Nanobody design against Acinetobacter lanii acylphosphatase

The target is acylphosphatase from Acinetobacter lanii: MPNRTMKLRIEGRVQGVGFRHWMLKQASKLSLKGYVKNIADGGVEAVISGEDHAIHEMLKKCLIGPLRAKVKNLNPVELRAHNVVFADFQILR

The starting nanobody, numbered sequentially along the chain, is: QVQLQESGGGLVQPGGSLRLSCAASGRIYRILGDSWFRQAPGKEREFVATAMEKLGLKFYADSVQGRFTVSRDNAKNTVYLQMNSLKPEDTAVYYCAISVLGYGGNSEEYWGQGTQVTVSS

Predicted structure:
Amino acid sequence: MPNRTMKLRIEGRVQGVGFRHWMLKQASKLSLKGYVKNIADGGVEAVISGEDHAIHEMLKKCLIGPLRAKVKNLNPVELRAHNVVFADFQILR
Amino acid sequence: QVQLQESGGGLVQPGGSLRLSCAASGRIYRILGDSWFRQAPGKEREFVATAMEKLGLKFYADSVQGRFTVSRDNAKNTVYLQMNSLKPEDTAVYYCAISVLGYGGNSEEYWGQGTQVTVSS
């Protein structure tokens, strides 16, 4: 089963708006693994791993974000090295 | 209010090629993704391909990876699906779907009516 892994840098008003909890719920519905965390510059970093269709759906959702968010930019990078396996989707510090 | 019309379907032999087009009746703004789905008789609709042009990403179902290519021509407001090395199992009605960011902050989808692709000797 081919999984694809994407690392996302999400910029805008994305901290303090429930983004990480919202993304956890979306990932659960889409059966995506990985993590989401706040980063020091005010953005959000995430990794999502799963089937292409699920990754596509999550990317659409992240361009919008939860109701209180204002997503200015989303910078995806595909991770091709097979050196990280996720058992679930987690909020990280 | 935008309507999508697919074209380019037809009957083709195994190993052949077809190019599907999806033309919009008006300009579409705030596009989140341009997708193709297909549905064979007696089966559920399945994902085929998506282009997220703003992000520079394309996604494909495993069954079509390496054989199909999705693209968009913004000047013509048209989405394409180039289908090469066609197999009998690609036989289906193909649907175009375009997701946009709605004014209420939610995604909205436009769907075409479908075009038949039949791969048979």

All structures and binding effects described here are computed predictions, not experimental measurements.

The first step swaps L55→M and K58→Q in the binder's CDR2, and the modelled interface deteriorates relative to the starting design, our reference. Binder L55 rests against a hydrophobic patch formed by target L59, L63, L74 and P76, while K58 makes a backbone hydrogen bond to target R4. Neither new residue can be placed reliably. Flexible methionine may fit the patch less well, but the two effects cannot be separated.

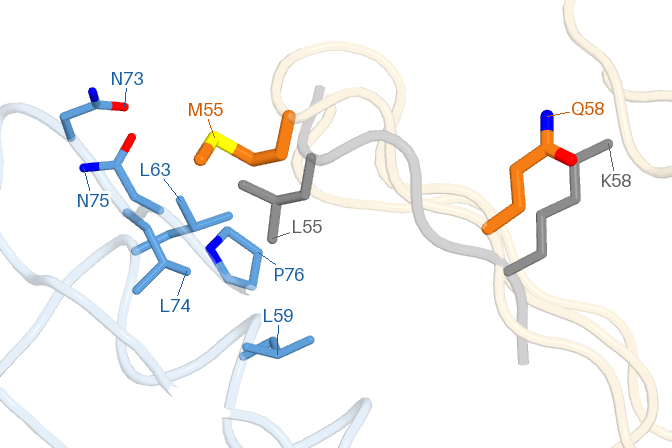
L55→M and K58→Q near target L59, L63, L74 and P76, with old side chains gray, new ones orange and target residues blue. These views use one predicted model apiece and draw its polar contacts as dashes; the text counts only contacts that most of the models share.

Next comes F59→I, also in CDR2, and the predicted effect is negative. The binder's phenylalanine lies across target R4, D52, I55, H56 and L59, whereas isoleucine has no dependable placement. Both are hydrophobic, so the reach and flat face of the ring probably matter.

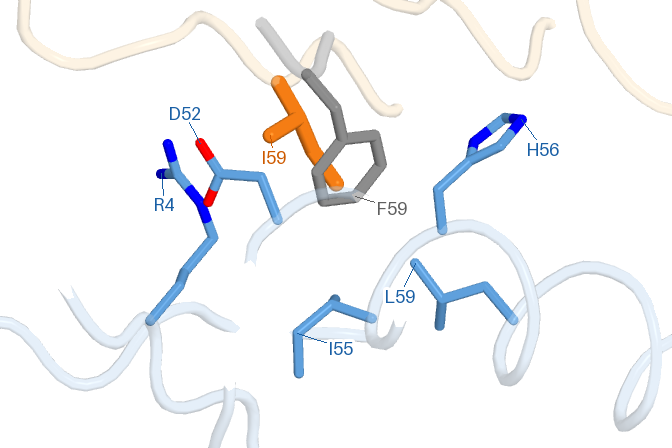
F59→I with target R4, D52, I55, H56 and L59.

With S99→E in CDR3, the modelled interface holds level. The serine only grazes target K60, and glutamate forms a salt bridge with it. However, binder E109 loses its own bridge to that lysine, and binder F47 loses contact with target H53. One acid seems simply to replace another, and the reference stays.

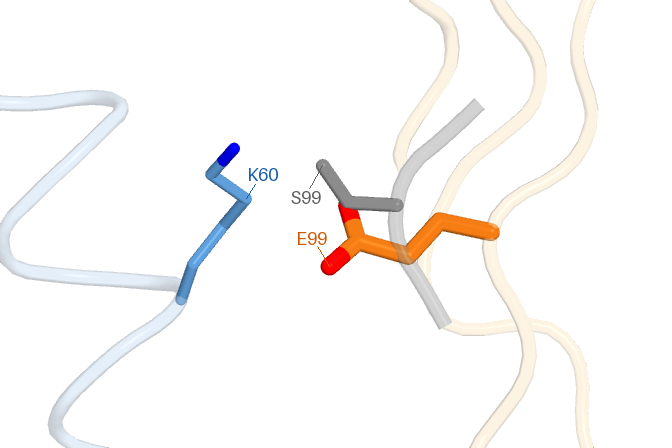
S99→E beside target K60.

Swapping G105→L in CDR3 has a neutral predicted effect. Glycine merely brushes target I64, while leucine reaches target L67. The added hydrophobic contact brings no evident benefit and is not kept.

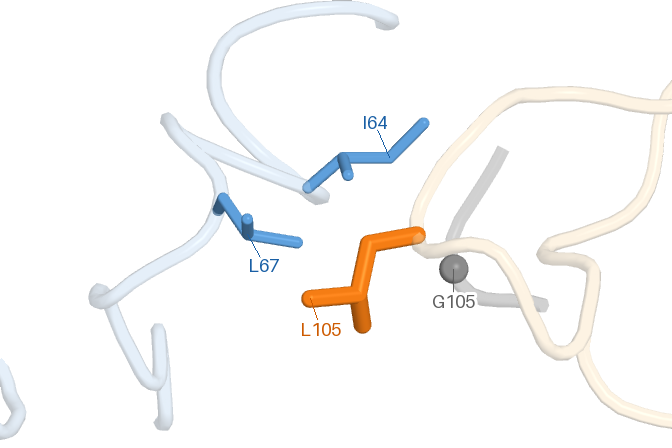
G105→L with target I64 and L67.

G105→M at the same position leaves the modelled interface about as good as the reference. Methionine skims target I64 just as glycine does, suggesting a peripheral position with room for a larger side chain but little use for one.

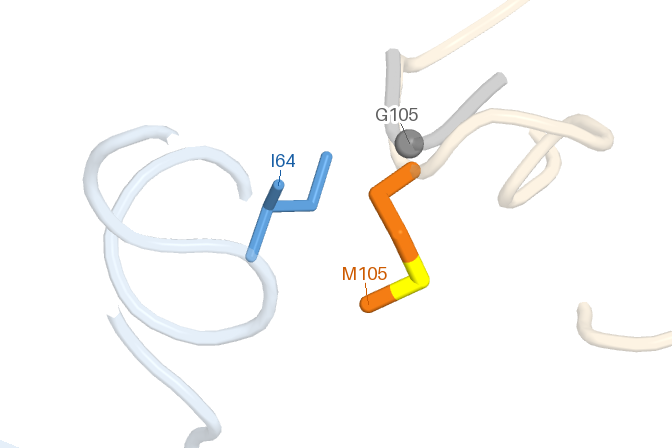
G105→M beside target I64.

When S99→G and G105→S are combined in CDR3, the modelled interface deteriorates. The original residues make only glancing contact with target K60 and I64, respectively, and their replacements cannot be located with confidence. Such light contacts do not explain the loss, though moving a glycine could change the loop's preferred shape.

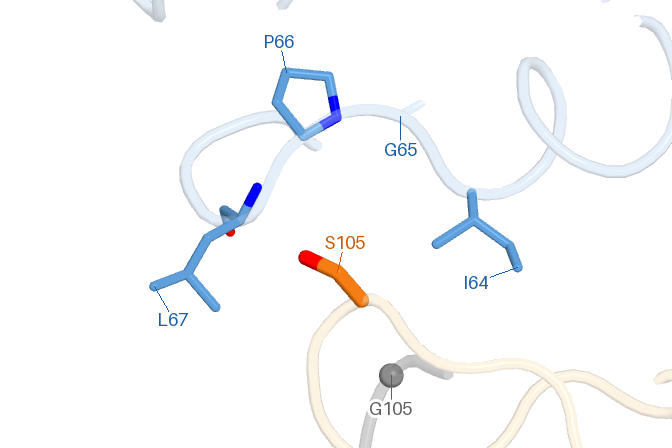
G105→S near target I64, G65, P66 and L67.

The following step pairs L32→E in CDR1 with F59→Y, for a negative predicted effect. Binder L32 sits against target L63 and I64, poor company for a carboxylate. Tyrosine keeps the ring that covers target I55 and its neighbours, but adds a hydroxyl that needs room and a partner. Neither replacement has a reliable pose, and either could be responsible.

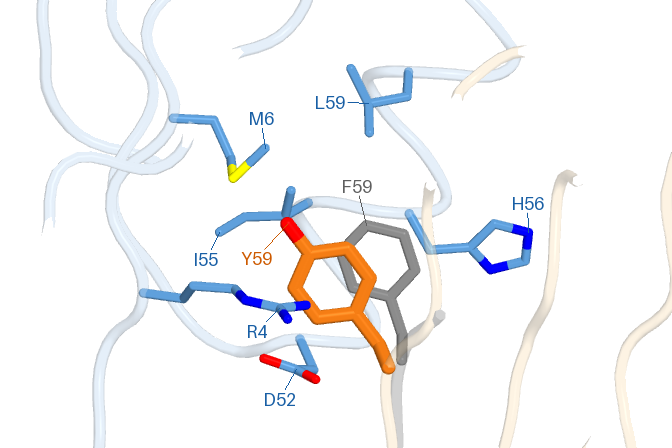
F59→Y, laid onto the earlier design's pose, with target R4, M6, D52, I55, H56 and L59.

For S107→P in CDR3, the predicted effect is roughly neutral. Serine has only a marginal contact with target I64. Where the proline sits is uncertain, so there is little to conclude about stiffening the loop here, and the reference is unchanged.

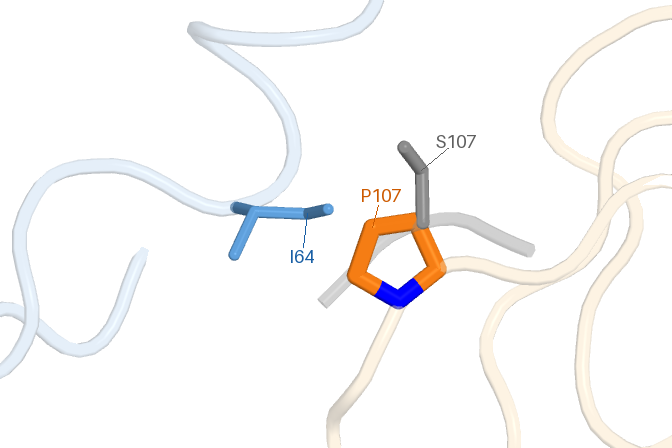
S107→P near target I64.

M52→Y in CDR2 and L101→F in CDR3 come together, and the modelled interface deteriorates. Binder M52 lies against target H56, L59 and K60, and binder L101 against target I64. The model cannot settle either ring into place. One or both may be too bulky or rigid for space that suits an aliphatic chain.

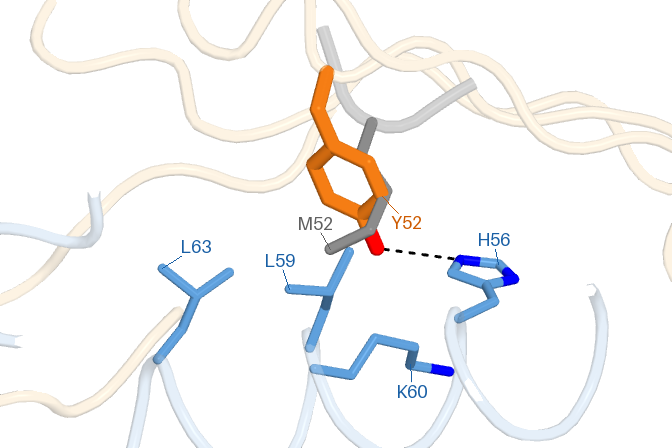
M52→Y with target H56, L59, K60 and L63.

The predicted effect of L55→S with L57→Q, both in CDR2, is negative. These binder leucines cover adjoining nonpolar surface, L55 at target L59, L63, L74 and P76, and L57 at target M6 and P76. The polar replacements have no trustworthy pose and would presumably cover that surface poorly. The starting design remains the reference.

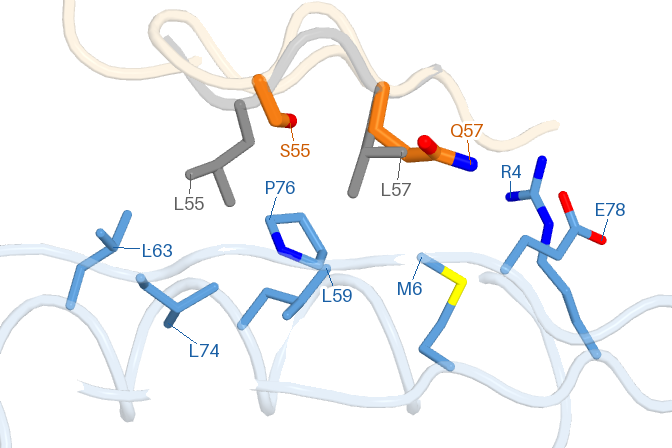
L55→S and L57→Q, laid onto the earlier design's pose, with target M6, L59, L63, L74 and P76.

With G33→A in CDR1 and L57→F in CDR2, the modelled interface improves greatly. Glycine has no persistent contact, but alanine's methyl group meets target K60. Phenylalanine keeps the leucine's contacts with target M6 and P76 and extends to target L59.

The surrounding packing shifts too. Binder F47 gains target D52 and H56, and binder F59 gains target M6, while binder L55 and F59 release target L59 and binder M52 releases target H56. Fuller packing is a plausible explanation, although neither swap can take the credit alone. Both go into the new reference.

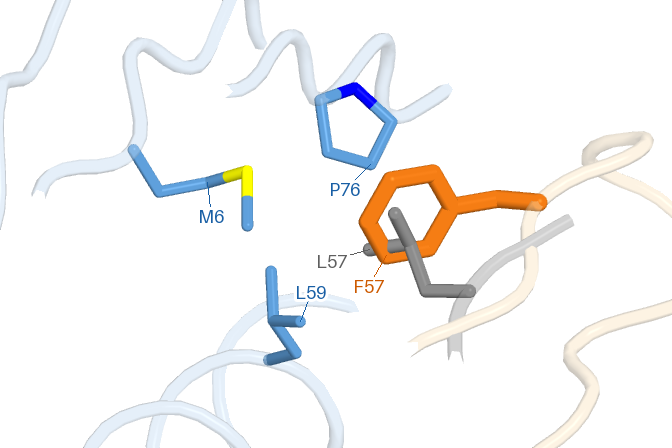
L57→F with target M6, L59 and P76.

On that background, F57→W with F59→M has a negative predicted effect. Tryptophan retains target M6 and P76 but misses L59. Methionine retains target R4 and I55 and picks up H56, but gives up M6 and D52. Elsewhere, binder S35 gains a hydrogen bond to target H56, and binder D62 trades a backbone hydrogen bond to target D52 for a salt bridge with target R4. These polar gains apparently cannot make up for the altered packing, and both phenylalanines stay.

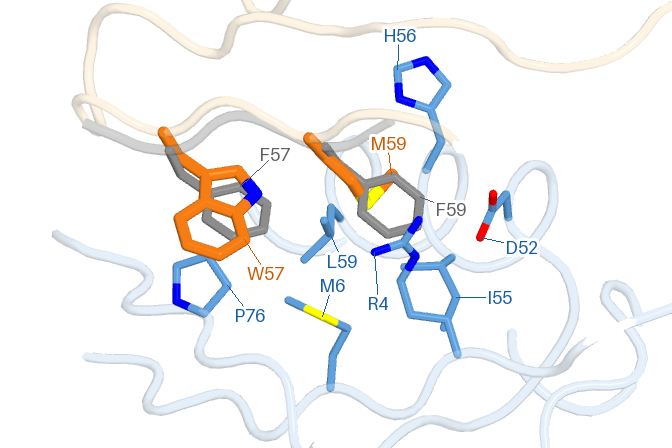
F57→W and F59→M with target R4, M6, D52, I55, H56, L59 and P76.

Shortening a CDR3 acid with E109→D improves the modelled interface. Both side chains form a salt bridge with target K60, so the contacts alone do not account for the gain. Aspartate has less freedom to rotate and may hold the charge in place at lower cost. The swap joins the reference.

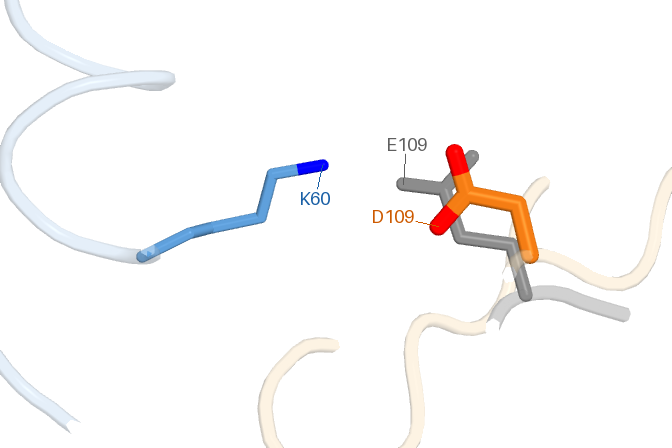
E109→D beside target K60.

After S35→G in CDR1, the modelled interface is essentially no better or worse. Serine touches target H56 only lightly in this reference, and glycine makes no lasting contact, so little is given up. The serine is retained.

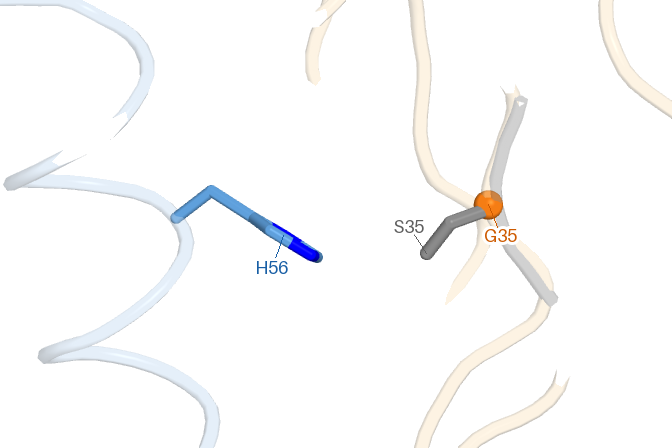
S35→G beside target H56.

Combining G105→S with D109→L in CDR3 gives a strongly negative predicted effect. Leucine cannot supply the aspartate's salt bridge to target K60, whereas the glycine only brushes target I64. Neither new residue is placed with confidence. Losing the charge is a likely cause, but G105→S also featured in an earlier unfavorable pair and may contribute.

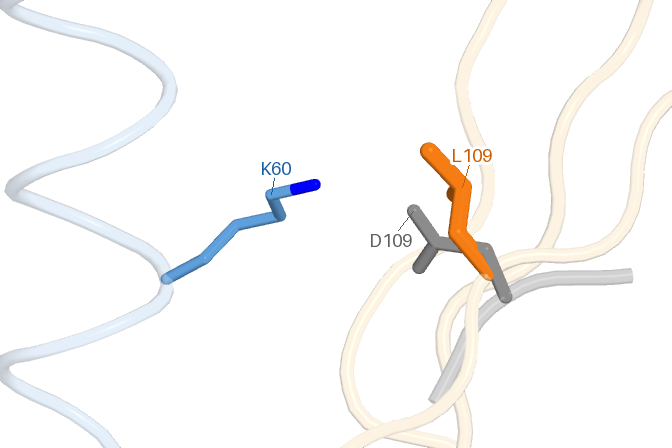
D109→L beside target K60.

Back in CDR2, the predicted effect of L55→I is positive. Isoleucine meets the same target residues as leucine: L63, L74 and P76. Meanwhile, binder S35 gains a hydrogen bond to target H56, and framework D62 leaves its backbone hydrogen bond with target D52 to lie against target R4 and form a salt bridge. Branching closer to the backbone may seat the loop better. Similar polar gains accompanied the unfavorable F57→W and F59→M pair, so they are unlikely to be the whole explanation. This design becomes the reference.

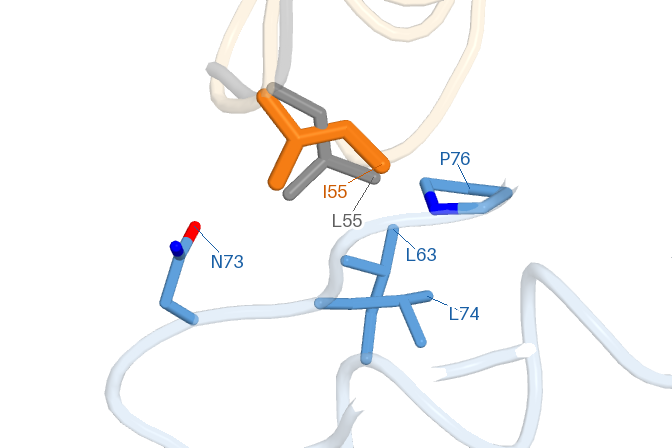
L55→I with target L63, N73, L74 and P76.

S99→G with N106→D in CDR3 makes no appreciable difference to the modelled interface. Binder S99 by now hydrogen-bonds to target K60, a contact that glycine loses, while binder T50 gains a hydrogen bond to target H56. Aspartate grazes target I64 as asparagine does. The serine's bond appears dispensable in this setting, but neither swap is carried forward.

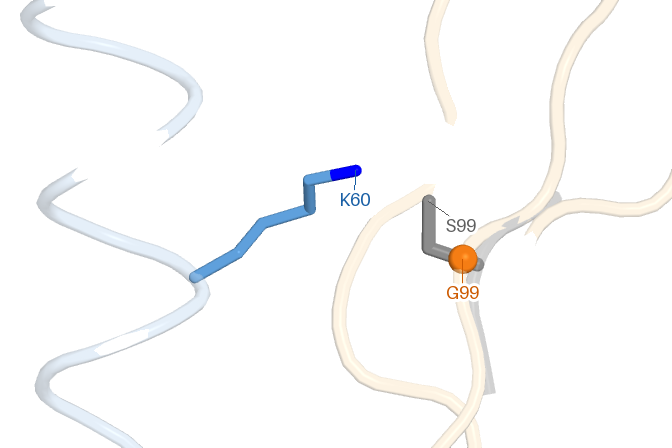
S99→G beside target K60.

With S99→R, the modelled interface deteriorates sharply. Arginine reaches target E57 for a salt bridge, but it also presses against target K60, putting a positive charge where serine offered a hydrogen bond. Binder D109 loses its bridge to that lysine. New contacts from binder T50 and F59 to target H56 do not compensate. Since serine, glutamate and, in one setting, glycine are tolerated here, the intruding positive charge is the likely problem.

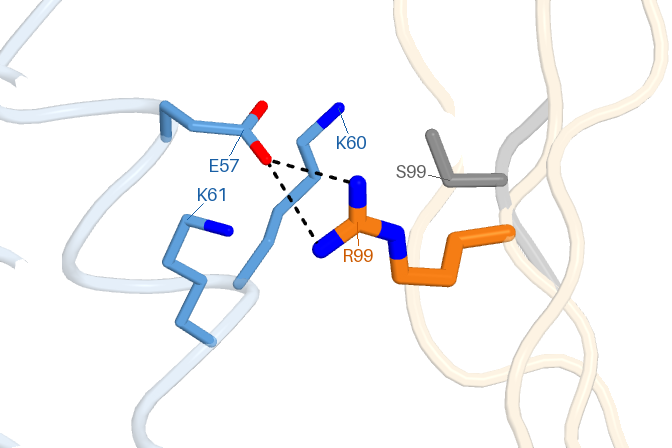
S99→R with target E57, K60 and K61.

The predicted effect of I55→N together with D109→K is strongly negative. Asparagine exchanges the binder's hydrophobic contacts with target L63, L74 and P76 for a hydrogen bond to the L74 backbone. Lysine turns the salt bridge with target K60 into a meeting of like charges. Binder K54 and D62 gain hydrogen bonds involving the backbone at target K72 and D52, but binder S35, M52 and D62 lose their bond or packing with target H56, K60 and R4, respectively. Both swaps look chemically costly, and their shares are unresolved.

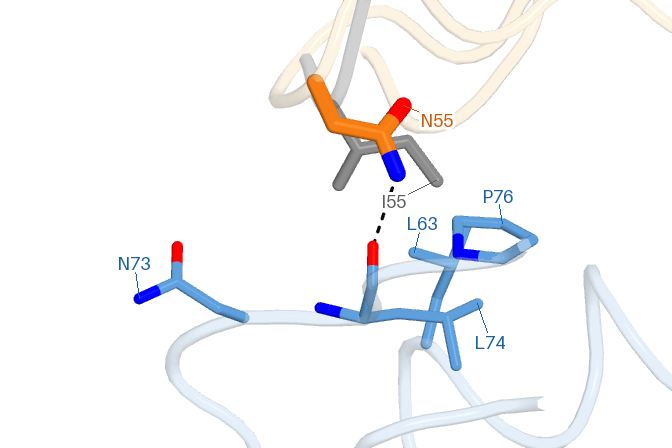
I55→N with target L63, N73, L74 and P76.

The best design overall carries G33→A, L55→I, L57→F and E109→D, and its confidently modelled interface improves greatly on the start: QVQLQESGGGLVQPGGSLRLSCAASGRIYRILADSWFRQAPGKEREFVATAMEKIGFKFYADSVQGRFTVSRDNAKNTVYLQMNSLKPEDTAVYYCAISVLGYGGNSEDYWGQGTQVTVSS

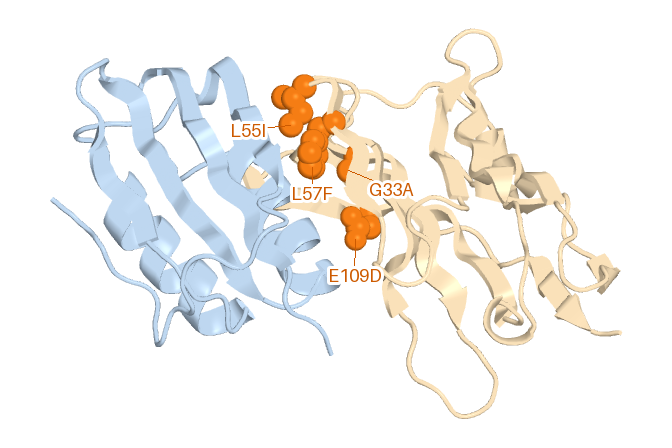
The final complex, with the target pale blue, the binder pale orange and side chains that differ from the start as orange spheres.

The predictions favor a binder that covers the target's nonpolar surface with well-fitted CDR2 side chains. That means isoleucine at binder position 55 against target L63, L74 and P76, phenylalanine at 57 against target M6, L59 and P76, and phenylalanine at 59 across target R4, M6, D52 and I55. Binder M52 adds packing on target L59 and K60, and binder L32 and L101 cover target I64. Polar replacements or bulkier rings at these positions fare poorly wherever tried, though always in paired swaps.

Around target K60, the predictions favor an acid at binder position 109, preferably aspartate, with a small alanine at 33 and no positive charge at 99 or 109. Binder F47, S35 and T50 meet target H56, and framework D62 pairs with target R4, although the value of these contacts is less well established. Larger hydrophobic residues at binder position 105 offer no predicted gain, and new hydrogen bonds or salt bridges are best avoided when they cost the central packing or the charge pairing with target K60.